The binder covers a patch of strands and loops, edged by a little helix, on a PaaI family thioesterase from Weissella ceti. It is a 112-residue nanobody, numbered sequentially along its chain, as is the target. The structures and binding effects described here, however plausible, are computed rather than measured.

Target sequence: MTVSKFFHLNAEILTAELVTVTLPITAQTKQPYGVVHGGINALIAEEAASLGANEALKAADRTDVVAVGVDIQTHHLAAVSQGVLEGRATPIHIGGRIQTWKVSIREMITDTPTAFSTVTLTTMPLPK

Starting nanobody: EVQLVESGGGLVQAGGSLRLSCVASGINLKNHQMAWYRQPPGNERDWVATIYHRRKYYADSVKGRFTVSRDNAKNTLYLQMNSLEPEDTATYYCWDKKNKIWGQGTLVTVSS

The two are predicted to dock like this:
Amino acid sequence: MTVSKFFHLNAEILTAELVTVTLPITAQTKQPYGVVHGGINALIAEEAASLGANEALKAADRTDVVAVGVDIQTHHLAAVSQGVLEGRATPIHIGGRIQTWKVSIREMITDTPTAFSTVTLTTMPLPK
Amino acid sequence: EVQLVESGGGLVQAGGSLRLSCVASGINLKNHQMAWYRQPPGNERDWVATIYHRRKYYADSVKGRFTVSRDNAKNTLYLQMNSLEPEDTATYYCWDKKNKIWGQGTLVTVSS
Repeated sequence: MTVSKFFHLNAEILTAELVTVTLPITAQTKQPYGVVHGGINALIAEEAASLGANEALKAADRTDVVAVGVDIQTHHLAAVSQGVLEGRATPIHIGGRIQTWKVSIREMITDTPTAFSTVTLTTMPLPK
Repeated sequence: EVQLVESGGGLVQAGGSLRLSCVASGINLKNHQMAWYRQPPGNERDWVATIYHRRKYYADSVKGRFTVSRDNAKNTLYLQMNSLEPEDTATYYCWDKKNKIWGQGTLVTVSS
């Protein structure tokens, strides 16, 4: 069971310029006081940015490497307790070795912003 | 005037089914993000289901039992409710995200 399957993360748009992922709010995503655990925002940001970074590598014909996360900074905004979280990742900078992505996270039913993240990724050789 | 009008509520035994309708007037719902909410007696309004284009999302409590759908020609949103439980007892509301309007609600009572 992967993290993506456990939390039902689904990529709705998947390109080198834009990634959207959705994560339904369930009991498993909540902290003890009944709102979504702030770490779920960071999880969405990591997933969306990683998917986008790998799409950018494919678009540049870089099939010998994979993107790996180096740093995530997440600013938590409103707390929510129901609905569906959506992360929208767009590139800030696509370099040869370093990529930086921006991810906006919102509860999409009410359009309530829940977080804003930056994600820095590097490249690593694919395992043989 | 812009209105959403729910219908199809009523009294049903546990295990039964109901189909709710939400008819829009004064607006065209095509391509709108629409939702169903419910308010159990004495409680806050809870999200039930959302439809946007061909994507459908459901609260955990209703997944597999409820289906949201839309008929653009009739300007109508539907909620098919199967395998009803007493905990499904609530006033059900439709919601149009674009115009930020609620319907008046339709009461569903599920008896044991």

Each variant makes one replacement in the reference, the best design so far. The first reference is the starting nanobody, which the modelling cannot place reliably on the target.

## Position 33, isoleucine

Problem: Characterise the predicted binding outcome of Q33I in CDR1.

Solution: Improved binding. With Gln33 there is no dependable pose, whereas Ile33 rests against the target's Met108. Exchanging a polar amide for a branched hydrocarbon probably gives that methionine a better hydrophobic partner. Q33I is carried forward.

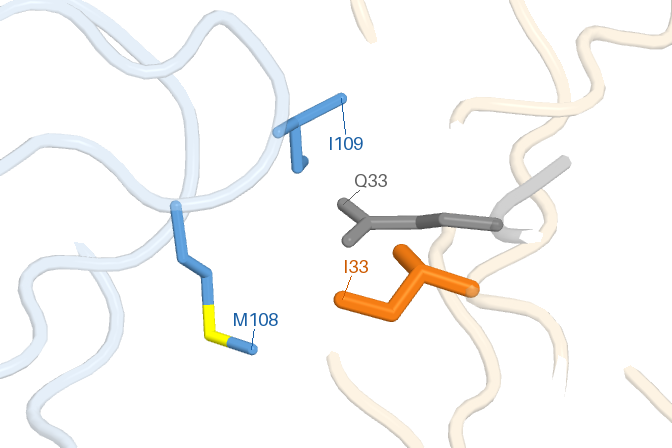
Q33I beside target Met108 and Ile109, with the old side chain gray, the new one orange and target residues blue. In every panel, a dashed line is a polar contact in that particular model; the description keeps to bonds found in a majority of the models.

## Position 55, threonine

Problem: Is any binding benefit predicted from R55T in CDR2?

Solution: None. It's a liability, and the reference stands. Arg55 lies against the target's Glu12 and forms a salt bridge with it. With threonine the pose becomes uncertain, plausibly because a short, neutral side chain cannot pair with the acid.

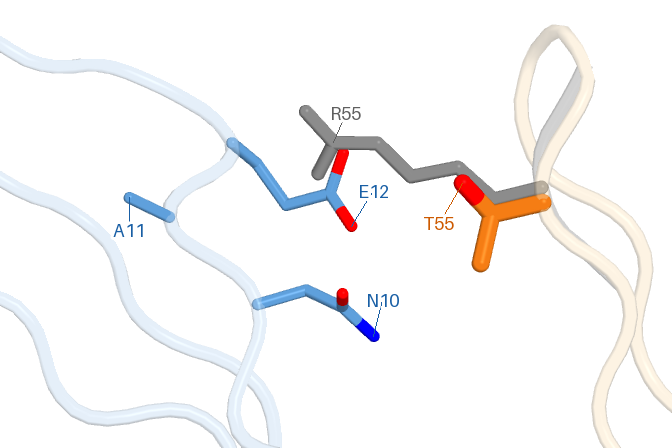
R55T with target Asn10, Ala11 and Glu12.

## Position 97, arginine

Problem: In predicted binding, is K97R in CDR3 an improvement or a regression?

Solution: A regression, so lysine stays. Lys97 touches the target's Met108 and Ile109, hydrogen-bonds to the Met108 backbone and forms a salt bridge with Asp111, near the like-charged Arg106. Arg97 keeps the polar interactions but trades packing on Met108 for Asp111.

The binder also gains hydrogen bonds, from its Arg45 backbone to target Gln82 and from Trp95 to the target's Ile109 backbone. The contacts leave the decline unexplained, though the bulkier charged group may fit less comfortably beside Arg106.

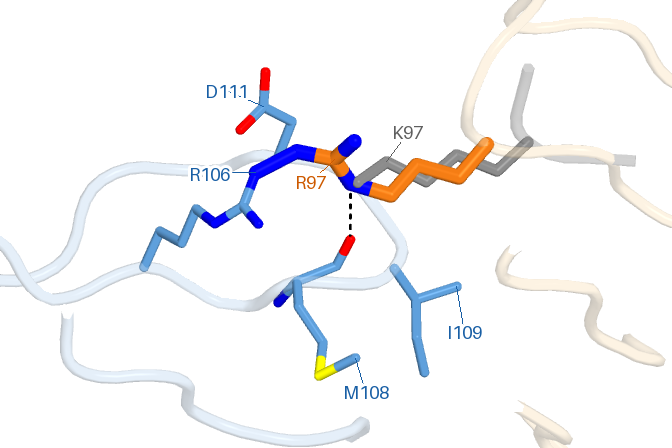
K97R with target Arg106, Met108, Ile109 and Asp111.

## Position 57, glutamine

Problem: With Y57Q in CDR2, is modelled binding tightened or loosened?

Solution: Greatly loosened, by the look of it. Tyr57 hydrogen-bonds to the target's Glu12 and Thr22 and lies across Thr22, Pro24 and Val84. Glutamine yields no reliable pose and is dropped. It can hydrogen-bond, so the missing ring is the likelier cause.

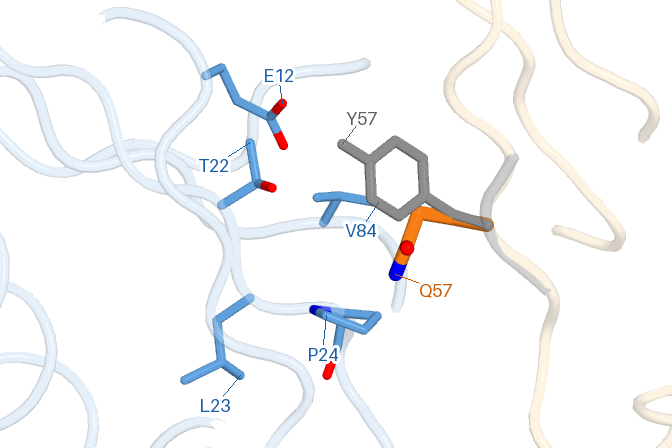
Y57Q, laid onto the reference pose, with target Glu12, Thr22, Pro24 and Val84.

## Position 95, phenylalanine

Problem: How does W95F in CDR3 affect predicted binding?

Solution: Binding is about unchanged, and the reference keeps tryptophan. Trp95 only grazes the target's Ile109, while Phe95 packs against it. The binder's Tyr52 gains contact with target Glu12, but its Trp47 loses Ile109 and its Tyr57 stops packing on Thr22. These shifts may roughly cancel.

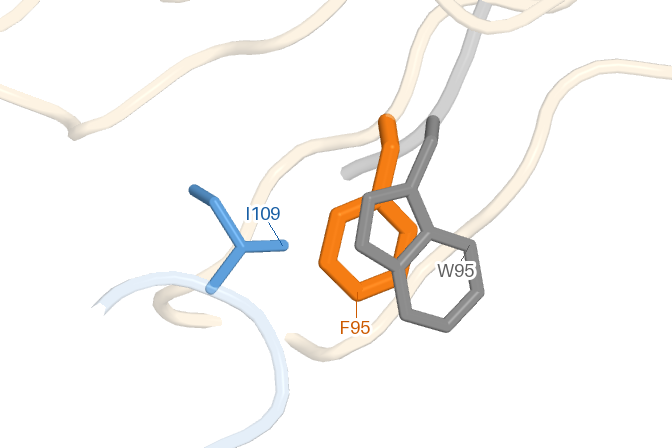
W95F with target Ile109.

## Position 50, phenylalanine

Problem: Does T50F in CDR2 bring any predicted benefit?

Solution: No, it's a liability and is discarded. Thr50 sits against the target's Ile109, and phenylalanine leaves the binder without a settled pose. A ring could suit isoleucine chemically, so lack of room is a plausible explanation.

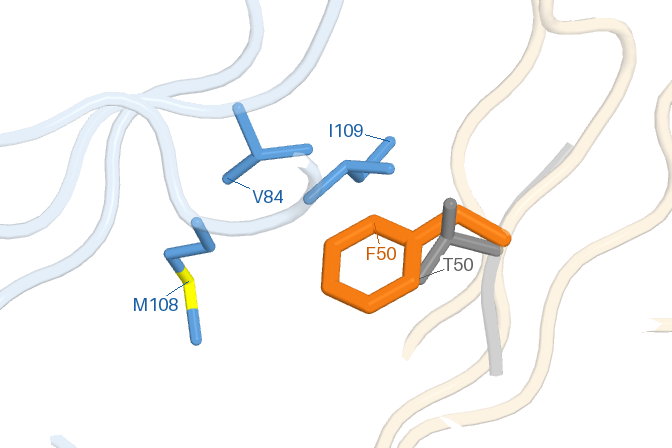
T50F with target Val84, Met108 and Ile109.

## Position 50, tyrosine

Problem: Is T50Y a predicted improvement or a regression from the reference?

Solution: A large regression, so threonine stays. Thr50's contact with target Ile109 again gives way to an uncertain pose. Tyrosine probably crowds the site as phenylalanine does, while also bringing a hydroxyl into hydrophobic surroundings.

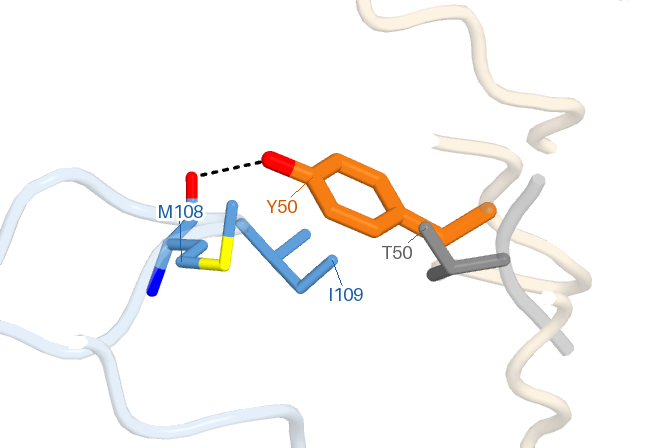
T50Y with target Met108 and Ile109.

## Position 57, serine

Problem: Is Y57S expected to tighten or loosen binding?

Solution: To loosen it sharply, so it is set aside. No trustworthy pose remains. Serine retains a hydroxyl, but seems too short to reproduce tyrosine's hydrogen bonds or cover the target's Pro24 and Val84.

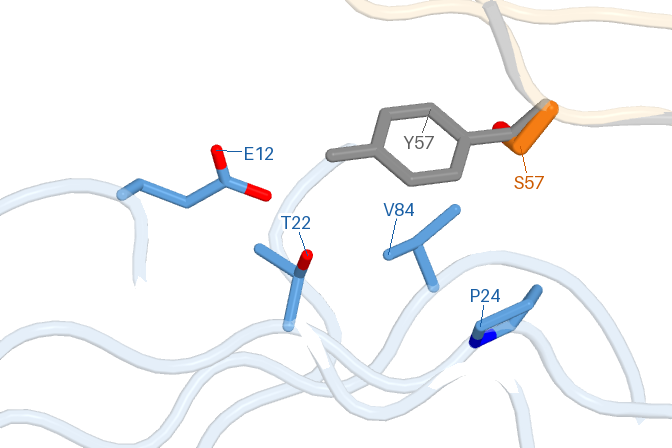
Y57S, laid onto the reference pose, with target Glu12, Thr22, Pro24 and Val84.

## Position 57, arginine

Problem: Characterise the modelled binding outcome of Y57R.

Solution: Severely impaired binding, and the reference is unchanged. Arginine might in principle pair with the target's Glu12, yet no convincing pose emerges. A flexible, charged chain is probably a poor substitute for a ring over target Pro24 and Val84.

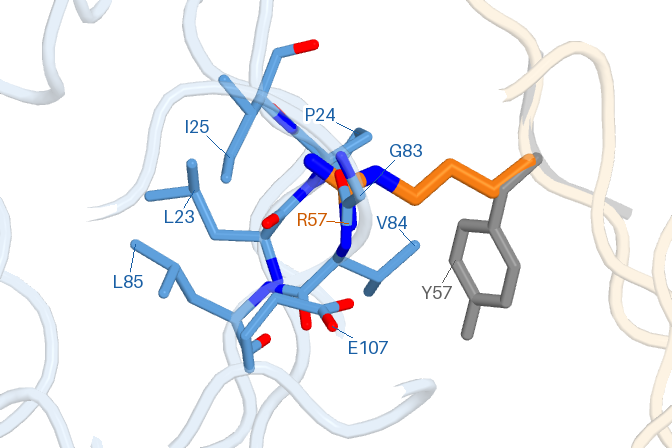
Y57R, laid onto the reference pose, with target residues including Pro24, Val84 and Glu107.

## Position 97, tyrosine

Problem: Any predicted binding benefit from K97Y?

Solution: None. It's a major liability, and lysine is retained. The binder can no longer be placed reliably. Tyrosine removes the repulsion from target Arg106 but cannot form the salt bridge with Asp111, which suggests that the positive charge is worth its cost.

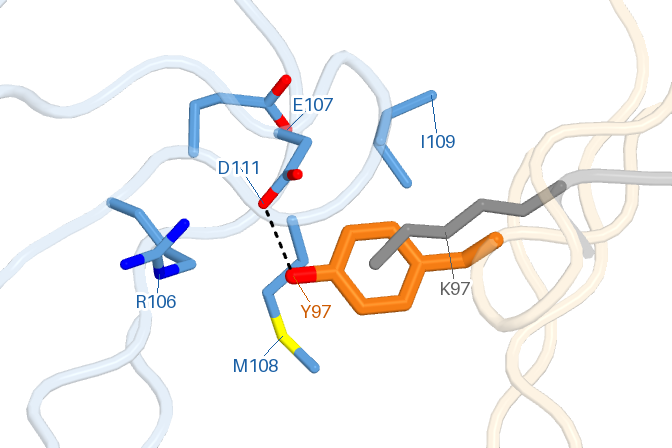
K97Y with target Arg106, Met108, Ile109 and Asp111.

## Position 55, serine

Problem: In modelled binding, is R55S an improvement or a regression?

Solution: A steep regression, so arginine stays. Like threonine, serine lacks the reach and charge to pair with target Glu12, and the pose is again unresolved. Its smaller packing surface may explain the larger loss.

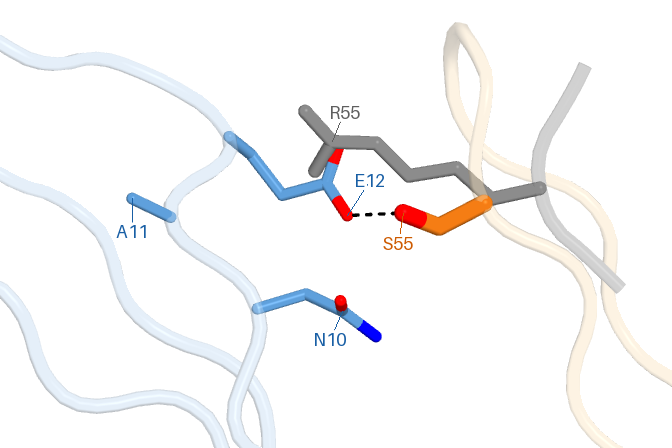
R55S with target Asn10, Ala11 and Glu12.

## Position 57, asparagine

Problem: With Y57N, is predicted binding tightened or loosened?

Solution: Much loosened, it seems, and the variant is dropped. Tyrosine's contacts give way to an undefined pose. As with glutamine, an amide apparently cannot replace the broad face covering target Thr22, Pro24 and Val84.

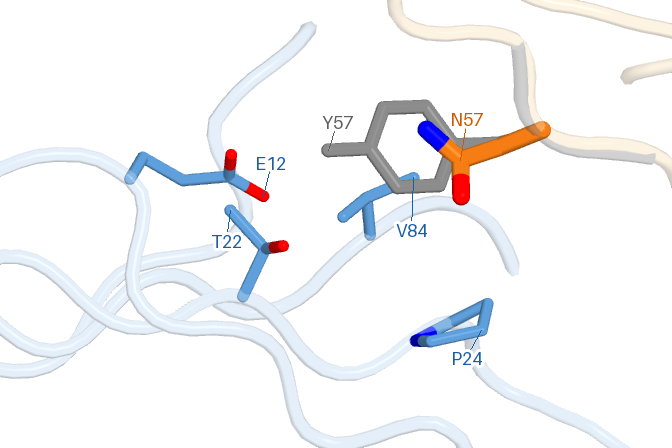
Y57N, laid onto the reference pose, with target Glu12, Thr22, Pro24 and Val84.

## Position 57, tryptophan

Problem: What is the predicted binding outcome of Y57W?

Solution: Improved binding, and this variant becomes the reference. Trp57 gives up tyrosine's hydrogen bonds to target Glu12 and Thr22, but still covers Thr22, Pro24 and Val84 and now reaches Met108. The binder's Tyr52 meanwhile stops packing on that methionine. Taken together, the replacements at 57 suggest that aromatic surface matters more here than hydrogen bonding.

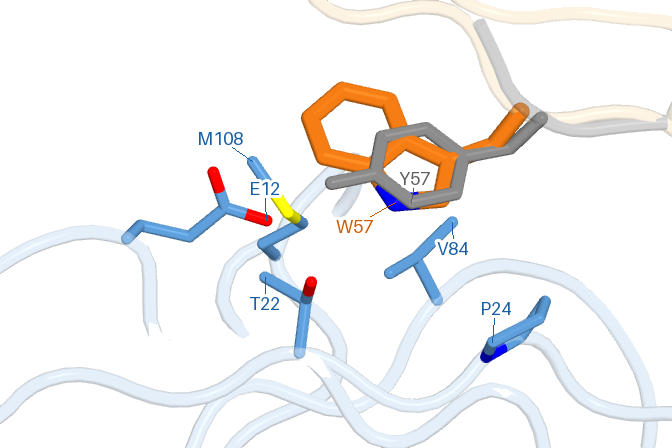
Y57W with target Glu12, Thr22, Pro24, Val84 and Met108.

## Position 55, lysine

Problem: Is any binding benefit expected from R55K?

Solution: No. It's a liability, and the reference keeps arginine. Lys55 preserves both the packing and the salt bridge with target Glu12, so the contacts do not explain the loss. Arginine's flat, forked tip may simply engage the carboxylate better.

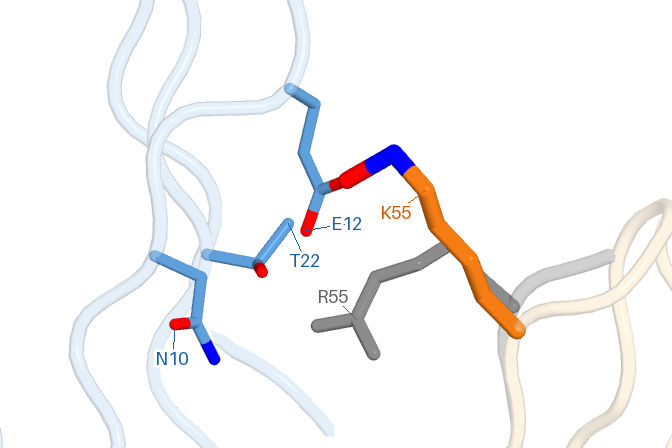
R55K with target Asn10, Glu12 and Thr22.

## Position 52, asparagine

Problem: Is Y52N in CDR2 a predicted improvement or a regression?

Solution: An improvement, and it is carried forward. Tyr52 only brushes the target's Met108, and Asn52 makes no consistent target contact. However, the binder's Arg54 gains a salt bridge with target Glu12. Removing an underused ring may let the loop settle so that this pair can form.

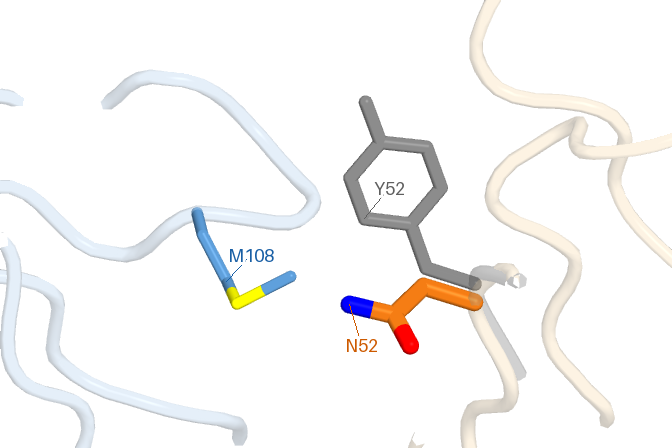
Y52N with target Met108.

## Position 33, serine

Problem: With I33S, is modelled binding tightened or loosened?

Solution: Greatly loosened, by the look of it, so isoleucine stays. Ile33 nestles against target Met108, whereas serine, like the original glutamine, gives no dependable pose. Both polar residues point to a need for hydrophobic contact here.

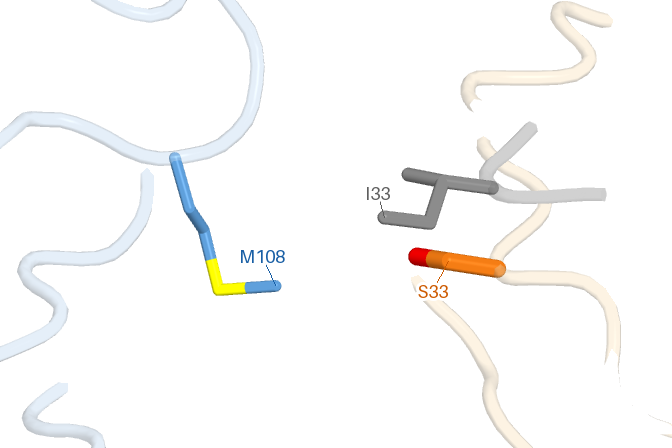
I33S with target Met108.

## The resulting design

The best design is Q33I+Y52N+Y57W. Its predicted binding is far better than the starting nanobody's, although confidence in the modelled interface is only moderate.

Final sequence: EVQLVESGGGLVQAGGSLRLSCVASGINLKNHIMAWYRQPPGNERDWVATINHRRKWYADSVKGRFTVSRDNAKNTLYLQMNSLEPEDTATYYCWDKKNKIWGQGTLVTVSS

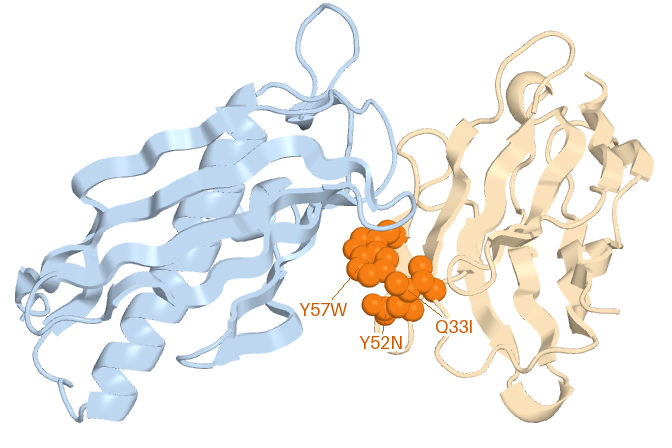
The whole final complex, with the target pale blue, the binder pale orange and side chains that differ from the start as orange spheres.

## What this target wants

The predictions favor hydrophobic cover for the target's Met108, Ile109, Pro24 and Val84. On the binder, that means isoleucine at 33, a large aromatic at 57, preferably tryptophan, and a compact residue such as threonine at 50. Position 95 accepts either tryptophan or phenylalanine.

The binder's framework also takes part, though it is never varied. Tyr37 and Trp47 meet target Ile109, and Trp47 also lies along target residues 82 to 84, with a backbone hydrogen bond to Gln82. The binder's Asp60 touches target Thr26 and hydrogen-bonds to the Ala27 backbone.

Around this center, the predictions favor specific positive side chains on the binder: Arg55 and Arg54 for target Glu12, with the smaller asparagine at 52 apparently helping, and Lys97 for target Asp111. They disfavor polar residues at 33, rings at 50 and non-aromatic residues at 57. Neutral replacements at 55 and 97 are also best avoided, and even exchanging arginine and lysine at either position is predicted to weaken binding.